An isoleucine on a surface loop was the most distinctive residue of this site, offering a partner both a branched hydrocarbon side chain and a backbone open to hydrogen bonding. It belonged to a Mov34/MPN/PAD-1 family protein from the DPANN group, the target of a 63-residue helical minibinder. All structures and binding effects described here were predicted from computer models, and none was measured.

Target sequence, possibly one domain of the protein: MAWKIKHTVVHAILESAKHTYPDEFIALLGGNNKEQTITELVILPAIFGSEHAELRTDLLPFNANTVGSIHSHPGYSNRPSPEDLDTFAELGPIHLIVCEPFTEHNMAAYDQNGRKIQLQIVSEIQQK

Starting binder: SRERERERRARLIREYMAFLERLMADNERRAAGSPDDGRRATLEALIRNYQRNYDRLEALLAQ

Computed backbone of the complex, before any changes:
Amino acid sequence: MAWKIKHTVVHAILESAKHTYPDEFIALLGGNNKEQTITELVILPAIFGSEHAELRTDLLPFNANTVGSIHSHPGYSNRPSPEDLDTFAELGPIHLIVCEPFTEHNMAAYDQNGRKIQLQIVSEIQQK
Amino acid sequence: SRERERERRARLIREYMAFLERLMADNERRAAGSPDDGRRATLEALIRNYQRNYDRLEALLAQ
Repeated sequence: MAWKIKHTVVHAILESAKHTYPDEFIALLGGNNKEQTITELVILPAIFGSEHAELRTDLLPFNANTVGSIHSHPGYSNRPSPEDLDTFAELGPIHLIVCEPFTEHNMAAYDQNGRKIQLQIVSEIQQK
Repeated sequence: SRERERERRARLIREYMAFLERLMADNERRAAGSPDDGRRATLEALIRNYQRNYDRLEALLAQ
């Protein structure tokens, strides 16, 4: 079964990558691991120090809906670096990388071991 | 003390909430200045996404 992502989340990723360029955009992915769905972004507070790392640990219910990560590459490759692979192993089952030009075509999905996997963009995900 | 721990946690939650408020305000300005309906809708969806994160933190603060 392929992972599914809401098209609104894809558009949000692309807009955010364009806005932060030439810096990397980095966020976590919110969704449901059992359903293999991505339904929102969880933005990392880049302007907070080490105390925000503690806060994220203390927000376990918030983190419990986190399924993976997304980041942009300011460049033309959406392949994971060795550093990315270390991160993927820690942050969940699905990881997205988008490269220039920042379009849906240039977004790739990987599992926690850095193996490329399929991603299906959908208009709606019914959840209750 | 439990009181001091609760105060420290509340302070950290409020700092993260303030961060989200700044992101929402920035995206509101960008949406207001955007001539493209599609980009405007995307920025508004981002604001709603950040609002959900904010509301979850606010609920934690009330505990």

The binder's first helix crossed the target's Ile43 and Pro45 and continued toward Leu55 and Leu59. Its second helix ran past the target's helical residues His11, Ala12 and Glu15 and its strand residues Glu40 and Leu41. Each mutant was compared with the reference, meaning the best design up to that point.

## Position 16 and the loop backbone

Tyr16Phe reduced predicted binding. The binder's tyrosine had hydrogen-bonded to the backbone of target Ile43 while resting against Pro45, Leu55 and Leu59. Phenylalanine keeps the ring but lacks the hydroxyl, so the loss of that bond was a likely cause, although the mutant could not be placed reliably enough to confirm it. The starting design remained the reference.

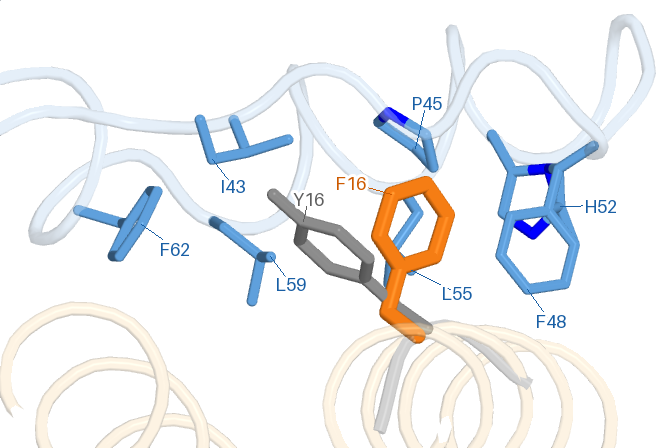
Tyr16Phe, laid onto the earlier pose near target Ile43, Pro45, Leu55 and Leu59, with the old side chain gray, the new one orange and target residues blue. Here and below, any dashes link polar atoms that lie close in one sampled model; only those that persist from model to model count as bonds in the text.

## Position 42 against the target helix

With Thr42Trp, predicted binding was greatly reduced. The small threonine had fitted against His11 and Glu15 of the target. No dependable arrangement emerged for the mutant, and a plausible reading was that the bulky indole found too little room between the two helices.

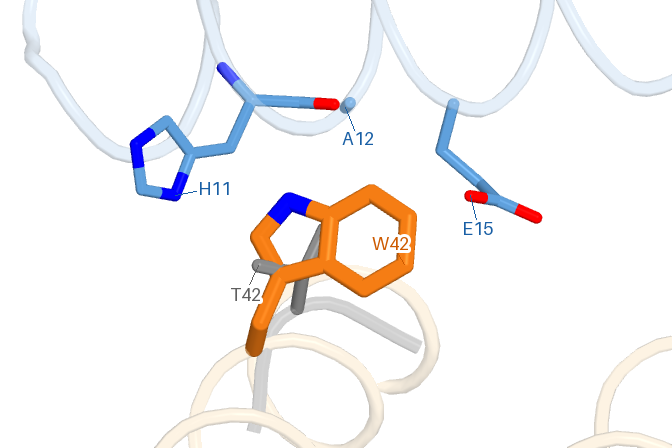
Thr42Trp beside target His11, Ala12 and Glu15.

## Position 46 opposite an alanine

Leu46Phe also brought a large reduction in predicted binding. The binder's leucine had covered target Ala12, whose short side chain lets a partner approach closely. A larger, rigid ring may have prevented that approach, but the modelled complex was too uncertain to show it.

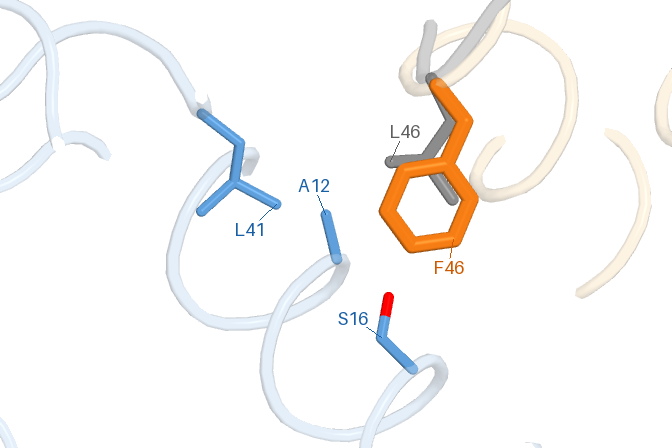
Leu46Phe near target Ala12, Ser16 and Leu41.

## The charge at position 56

Arg56Lys left predicted binding essentially unchanged. Lysine preserved the salt bridge to target Glu40, and binder Leu12 picked up a contact with target His52. Either positive side chain appeared to serve here, and the reference kept its arginine.

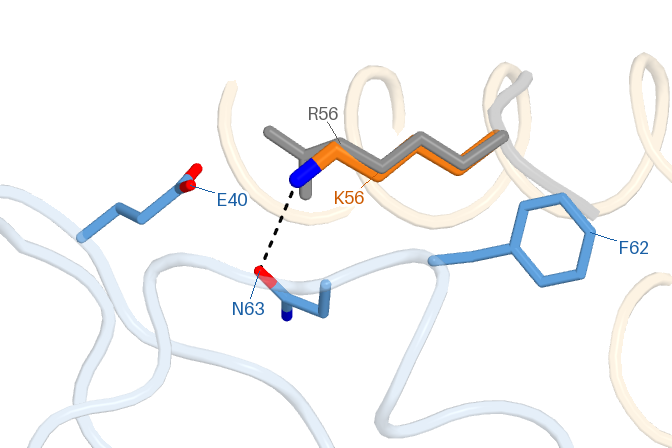
Arg56Lys with target Glu40, Phe62 and Asn63.

## Alanine at position 19

Predicted binding was about the same after Phe19Ala. The binder's ring had touched Ile43, Pro45 and Phe48 of the target, whereas alanine reached only Pro45. Despite its spread of contacts, the phenylalanine apparently made little net contribution. The replacement was not adopted.

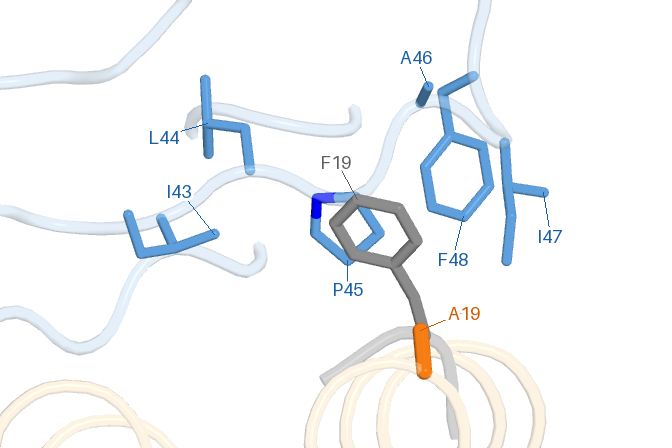
Phe19Ala beside the target stretch from Ile43 to Phe48.

## Isoleucine at position 19

Phe19Ile improved predicted binding and became the new reference. Like alanine, isoleucine gave up target Ile43 and Phe48 and retained Pro45. Elsewhere, binder Ile13 gained a contact with target Leu59. The branched side chain may have covered the proline better than a methyl group while letting the helix settle differently than it did with phenylalanine.

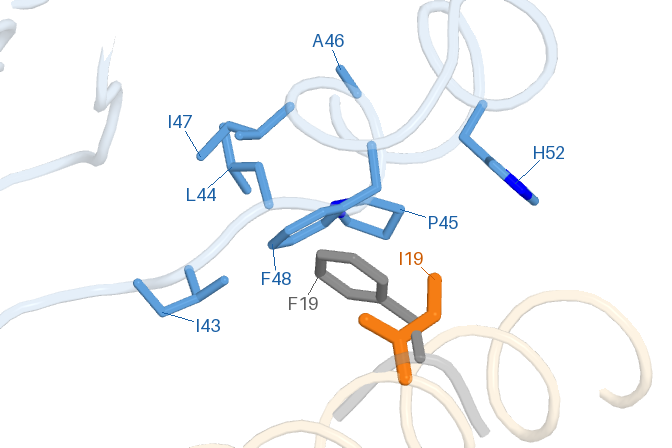
Phe19Ile with target residues Ile43 to Phe48 and His52.

## The amide at position 53

Asn53Gln gave a further improvement in predicted binding and was carried forward. The binder's asparagine had hydrogen-bonded to the backbone of target Leu41 and Ile43. Glutamine, longer by a methylene group, kept the bond to Ile43, released Leu41 and lay against Val42. The added nonpolar contact may have outweighed the lost bond.

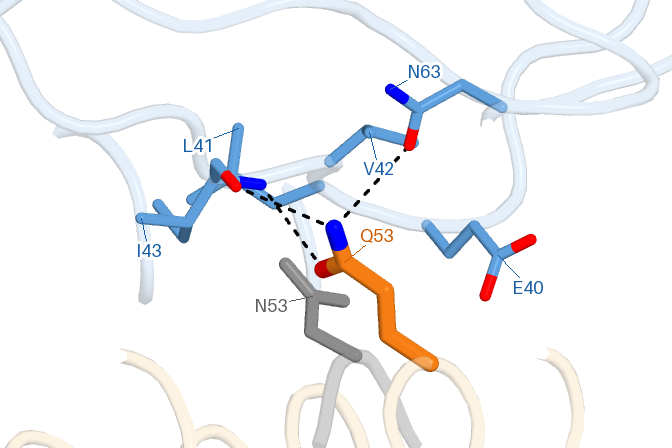
Asn53Gln alongside target Glu40 to Ile43 and Asn63.

## Position 43 beside a glutamate

Predicted binding was sharply reduced by Leu43Phe. Both side chains touched target Glu15, but in the mutant the salt bridge between that glutamate and binder Arg30 disappeared. The ring may have disturbed the neighbouring charge pair. A new hydrogen bond from binder Gln53 to the target's Leu41 backbone did not make up the difference.

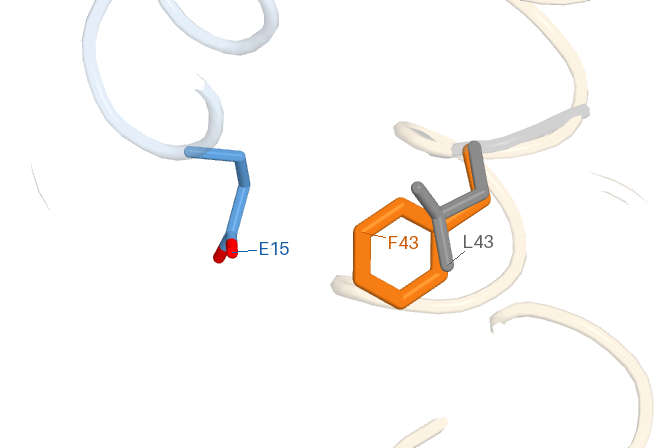
Leu43Phe next to target Glu15.

## Position 52 over the strand

Arg52Ser reduced predicted binding. The binder's arginine had formed a salt bridge with target Glu40, which the short, neutral serine only grazed. Binder Gln53 again bonded to the backbone of target Leu41. The result suggested that a long, positive side chain was useful opposite this acidic part of the strand.

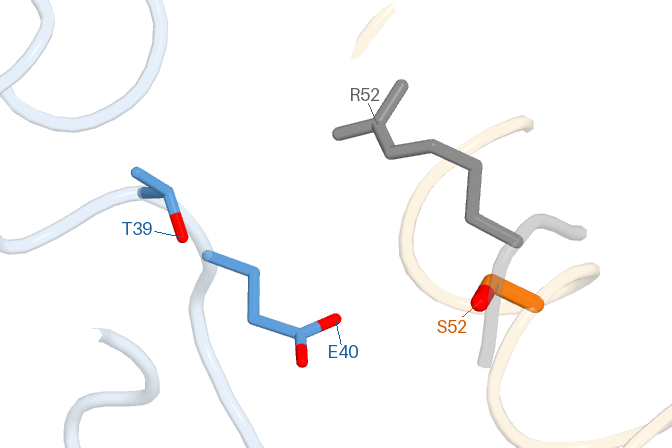
Arg52Ser near target Thr39 and Glu40.

## Glycine at position 46

For Leu46Gly, the reduction in predicted binding was large. Glycine removed the side chain that had covered target Ala12, and it also tends to destabilize helices. Either effect could have explained why no reliable complex was obtained. Together with the phenylalanine mutant, this pointed to a need for a medium-sized hydrophobic residue.

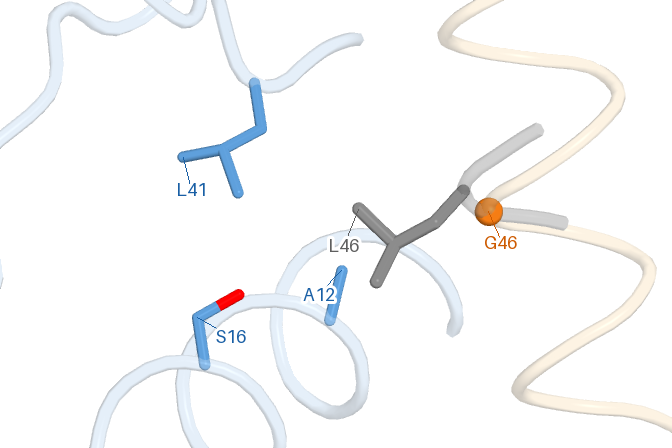
Leu46Gly near target Ala12, Ser16 and Leu41.

## Lysine at position 16

The Tyr16Lys mutant showed reduced predicted binding. In the current reference, the binder's tyrosine hydrogen-bonded to the target's Ile43 backbone and to Asn63, and nestled among Leu44, Leu59 and Phe62. Lysine merely leaned on Ile43. Binder Leu46 also left target Ala12, while binder Leu20, Gln53 and Leu57 gained contacts with the target's Ile43, Leu41 backbone and Phe62, respectively. Since neither lysine nor phenylalanine matched tyrosine, the site seemed to favor a ring and a hydroxyl together.

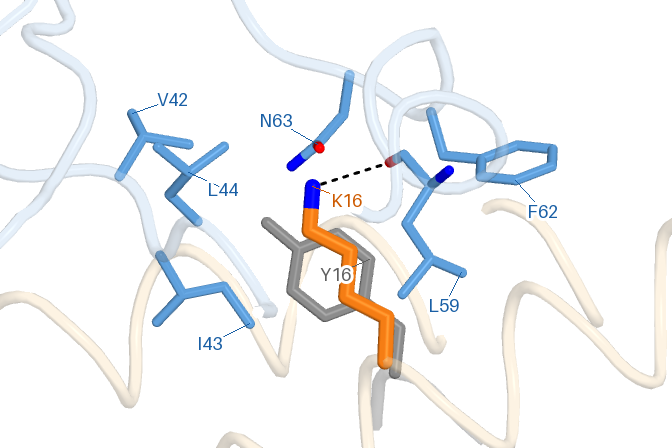
Tyr16Lys among target Val42, Ile43, Leu44, Leu59, Phe62 and Asn63.

## A polar group at position 12

Leu12Asn reduced predicted binding as well. The binder's leucine had rested on target Phe62, whereas asparagine hydrogen-bonded to target Arg56 and touched Leu59. An amide must shed water to enter an interface, and its new bond was probably poor compensation for hydrophobic contact with the aromatic ring.

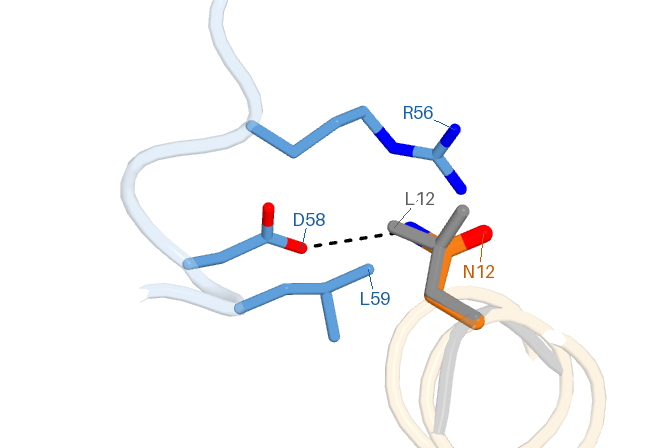
Leu12Asn with target Arg56, Asp58 and Leu59, the old binder laid onto the new pose.

## Histidine at position 30

After Arg30His, predicted binding was much reduced. The binder's arginine had paired with target Glu15 and lain against His19. Histidine is shorter and mostly uncharged at neutral pH, so it was unlikely to preserve the salt bridge, though the mutant's position on the target remained unresolved.

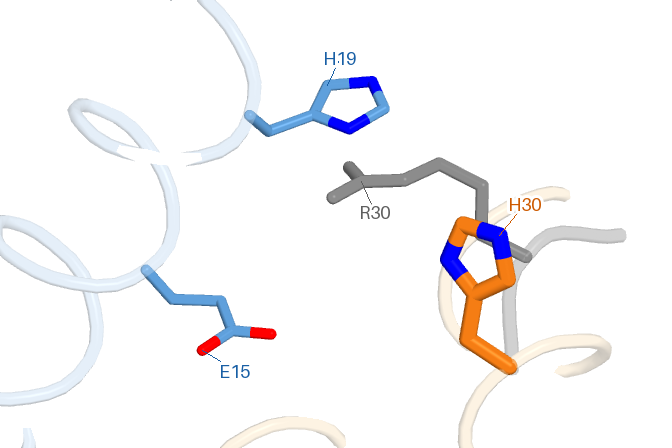
Arg30His facing target Glu15 and His19.

## Branching at position 57

Leu57Ile made no appreciable difference to predicted binding and was not retained. Leucine had only brushed target Phe62, and isoleucine was similarly marginal against Leu59 and Phe62. Binder Arg8 gained a salt bridge to target Glu54, while binder Tyr16 lost touch with Leu44. So peripheral a position apparently tolerated either isomer.

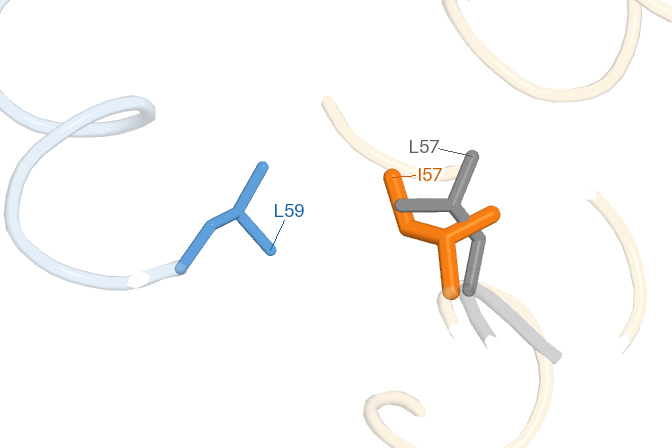
Leu57Ile near target Leu59, with the old binder laid onto the new pose.

## Positions 13 and 30

The double mutant Ile13Met/Arg30Gln had strongly reduced predicted binding. Binder Ile13 had contacted target Phe62, and Arg30 had engaged Glu15 and His19. The mutant yielded no trustworthy model of the complex. Losing the positive charge was consistent with the histidine result, but the methionine's share could not be separated.

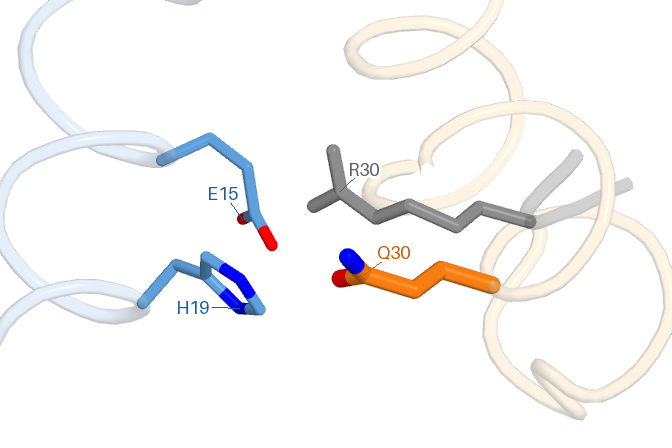
Arg30Gln, from the double mutant, near target Glu15 and His19.

## Positions 15 and 39

Glu15Gln/Arg39Tyr reduced predicted binding by a wide margin. The binder's own Glu15 had formed a salt bridge with target Arg56, and binder Arg39 another with the target's Glu15. Both replacements removed a complementary charge, and the mutant's placement was uncertain. Either or both could have been responsible.

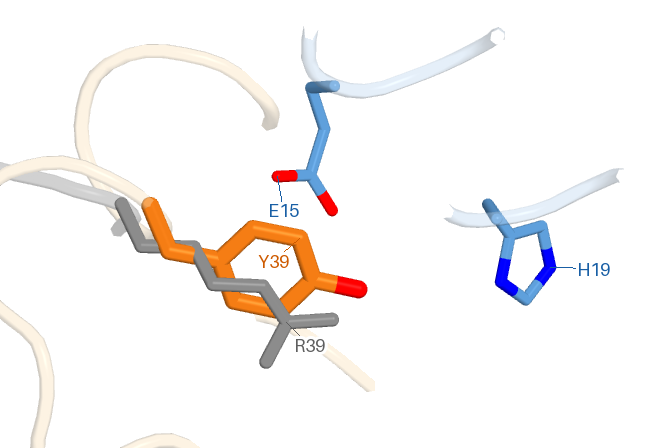
Arg39Tyr near target Glu15 and His19, with the double mutant laid onto the earlier pose.

## Phenylalanine at position 50

Tyr50Phe left predicted binding practically unchanged, and the reference stood. Both rings lay against target Ile43. Unlike the hydroxyl of binder Tyr16, this one had no hydrogen bond to the target, which probably explained why it was dispensable.

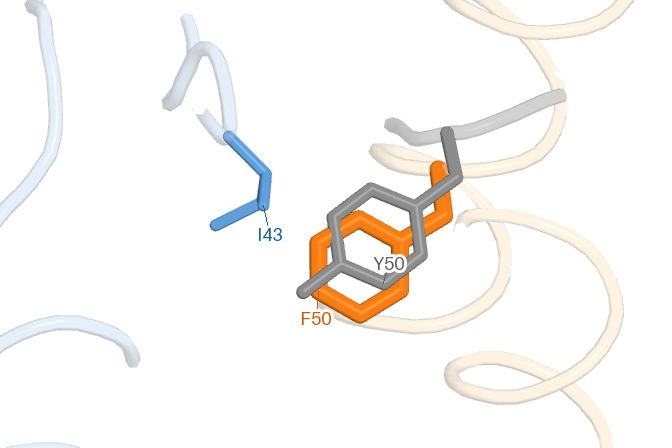
Tyr50Phe against target Ile43.

## Isoleucine at position 50

With Tyr50Ile, predicted binding was greatly improved, and the mutant became the reference. Isoleucine maintained the contact with target Ile43, which binder Leu20 now reached too. Because removing the hydroxyl alone had done little, the likelier cause was the exchange of a ring for a compact side chain that let both helices close around Ile43. The gain came even though binder Tyr16 lost its contact with target Leu44 and binder Arg52 its salt bridge to Glu40, so that bridge was evidently not essential in every setting.

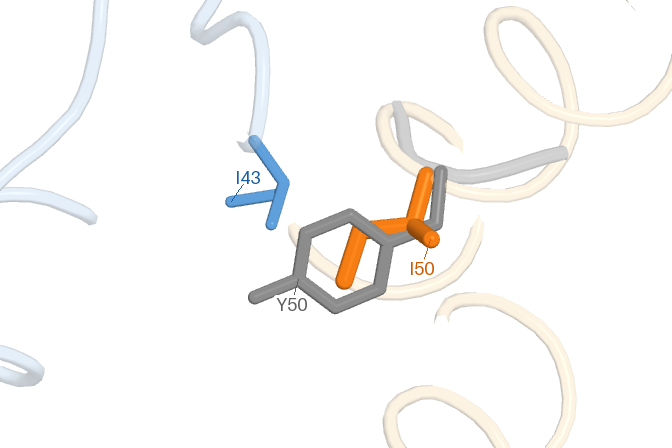
Tyr50Ile against target Ile43.

## Positions 19 and 23

Ile19Trp/Leu23Gln improved predicted binding, and both replacements were kept. Where isoleucine had reached only target Pro45, tryptophan spanned Ile43, Leu44 and Pro45. Glutamine touched Ile43, as leucine had. Binder Tyr16 regained target Leu44 but left Phe62, and binder Gln53 lost a hydrogen bond to target Asn63. Broader coverage of the loop was a plausible explanation, but neither replacement was tested alone, and the original phenylalanine had shown that more contacts here need not help.

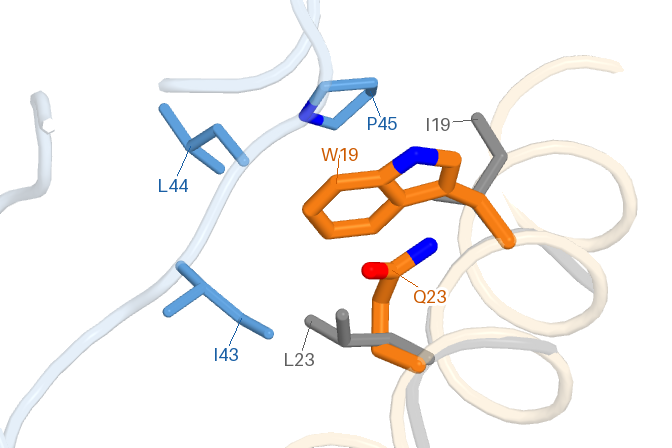
Ile19Trp/Leu23Gln beside target Ile43, Leu44 and Pro45.

## The resulting design

This double mutant was the best design overall. It differed from the start by Phe19Trp/Leu23Gln/Tyr50Ile/Asn53Gln, its predicted binding was greatly improved, and its interface was modelled with confidence.

Final binder: SRERERERRARLIREYMAWLERQMADNERRAAGSPDDGRRATLEALIRNIQRQYDRLEALLAQ

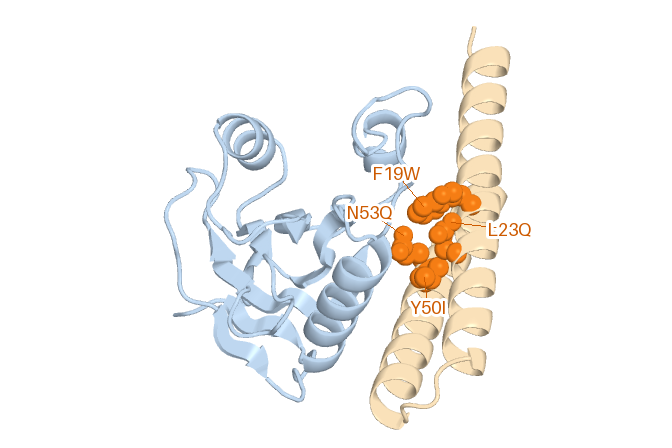
The whole final complex, with the target pale blue, the binder pale orange and the side chains that differ from the start as orange spheres.

## What the predictions favored

The centre of the interface was target Ile43, surrounded by binder Trp19, Leu20, Gln23 and Ile50, with Tyr16 and Gln53 bonding to its backbone. The predictions favored tyrosine at binder position 16, glutamine over asparagine at 53, and a compact, branched hydrophobe over an aromatic ring at 50. Position 19, over target Pro45, did better with isoleucine than with phenylalanine or alanine, and better again with tryptophan when Gln23 accompanied it. Leucine was preferred to asparagine at position 12, near target Leu59 and Phe62.

Around this centre, the models favored complementary charges. Target Glu15 was met by binder Arg30 and Arg39, with the clearest evidence for Arg30. Target Glu40 was met by arginine at binder position 52 and either arginine or lysine at 56. The binder's Glu15 paired with target Arg56, although its contribution was never isolated.

The changes to avoid, on these predictions, were removing Tyr16's hydroxyl or ring, stripping the positive charge from position 30 or 52, and placing glycine at 46. Aromatic bulk at binder positions 42, 43 and 46 was especially costly: facing the target helix that bears His11, Ala12 and Glu15, the models favored the modest side chains of threonine and leucine.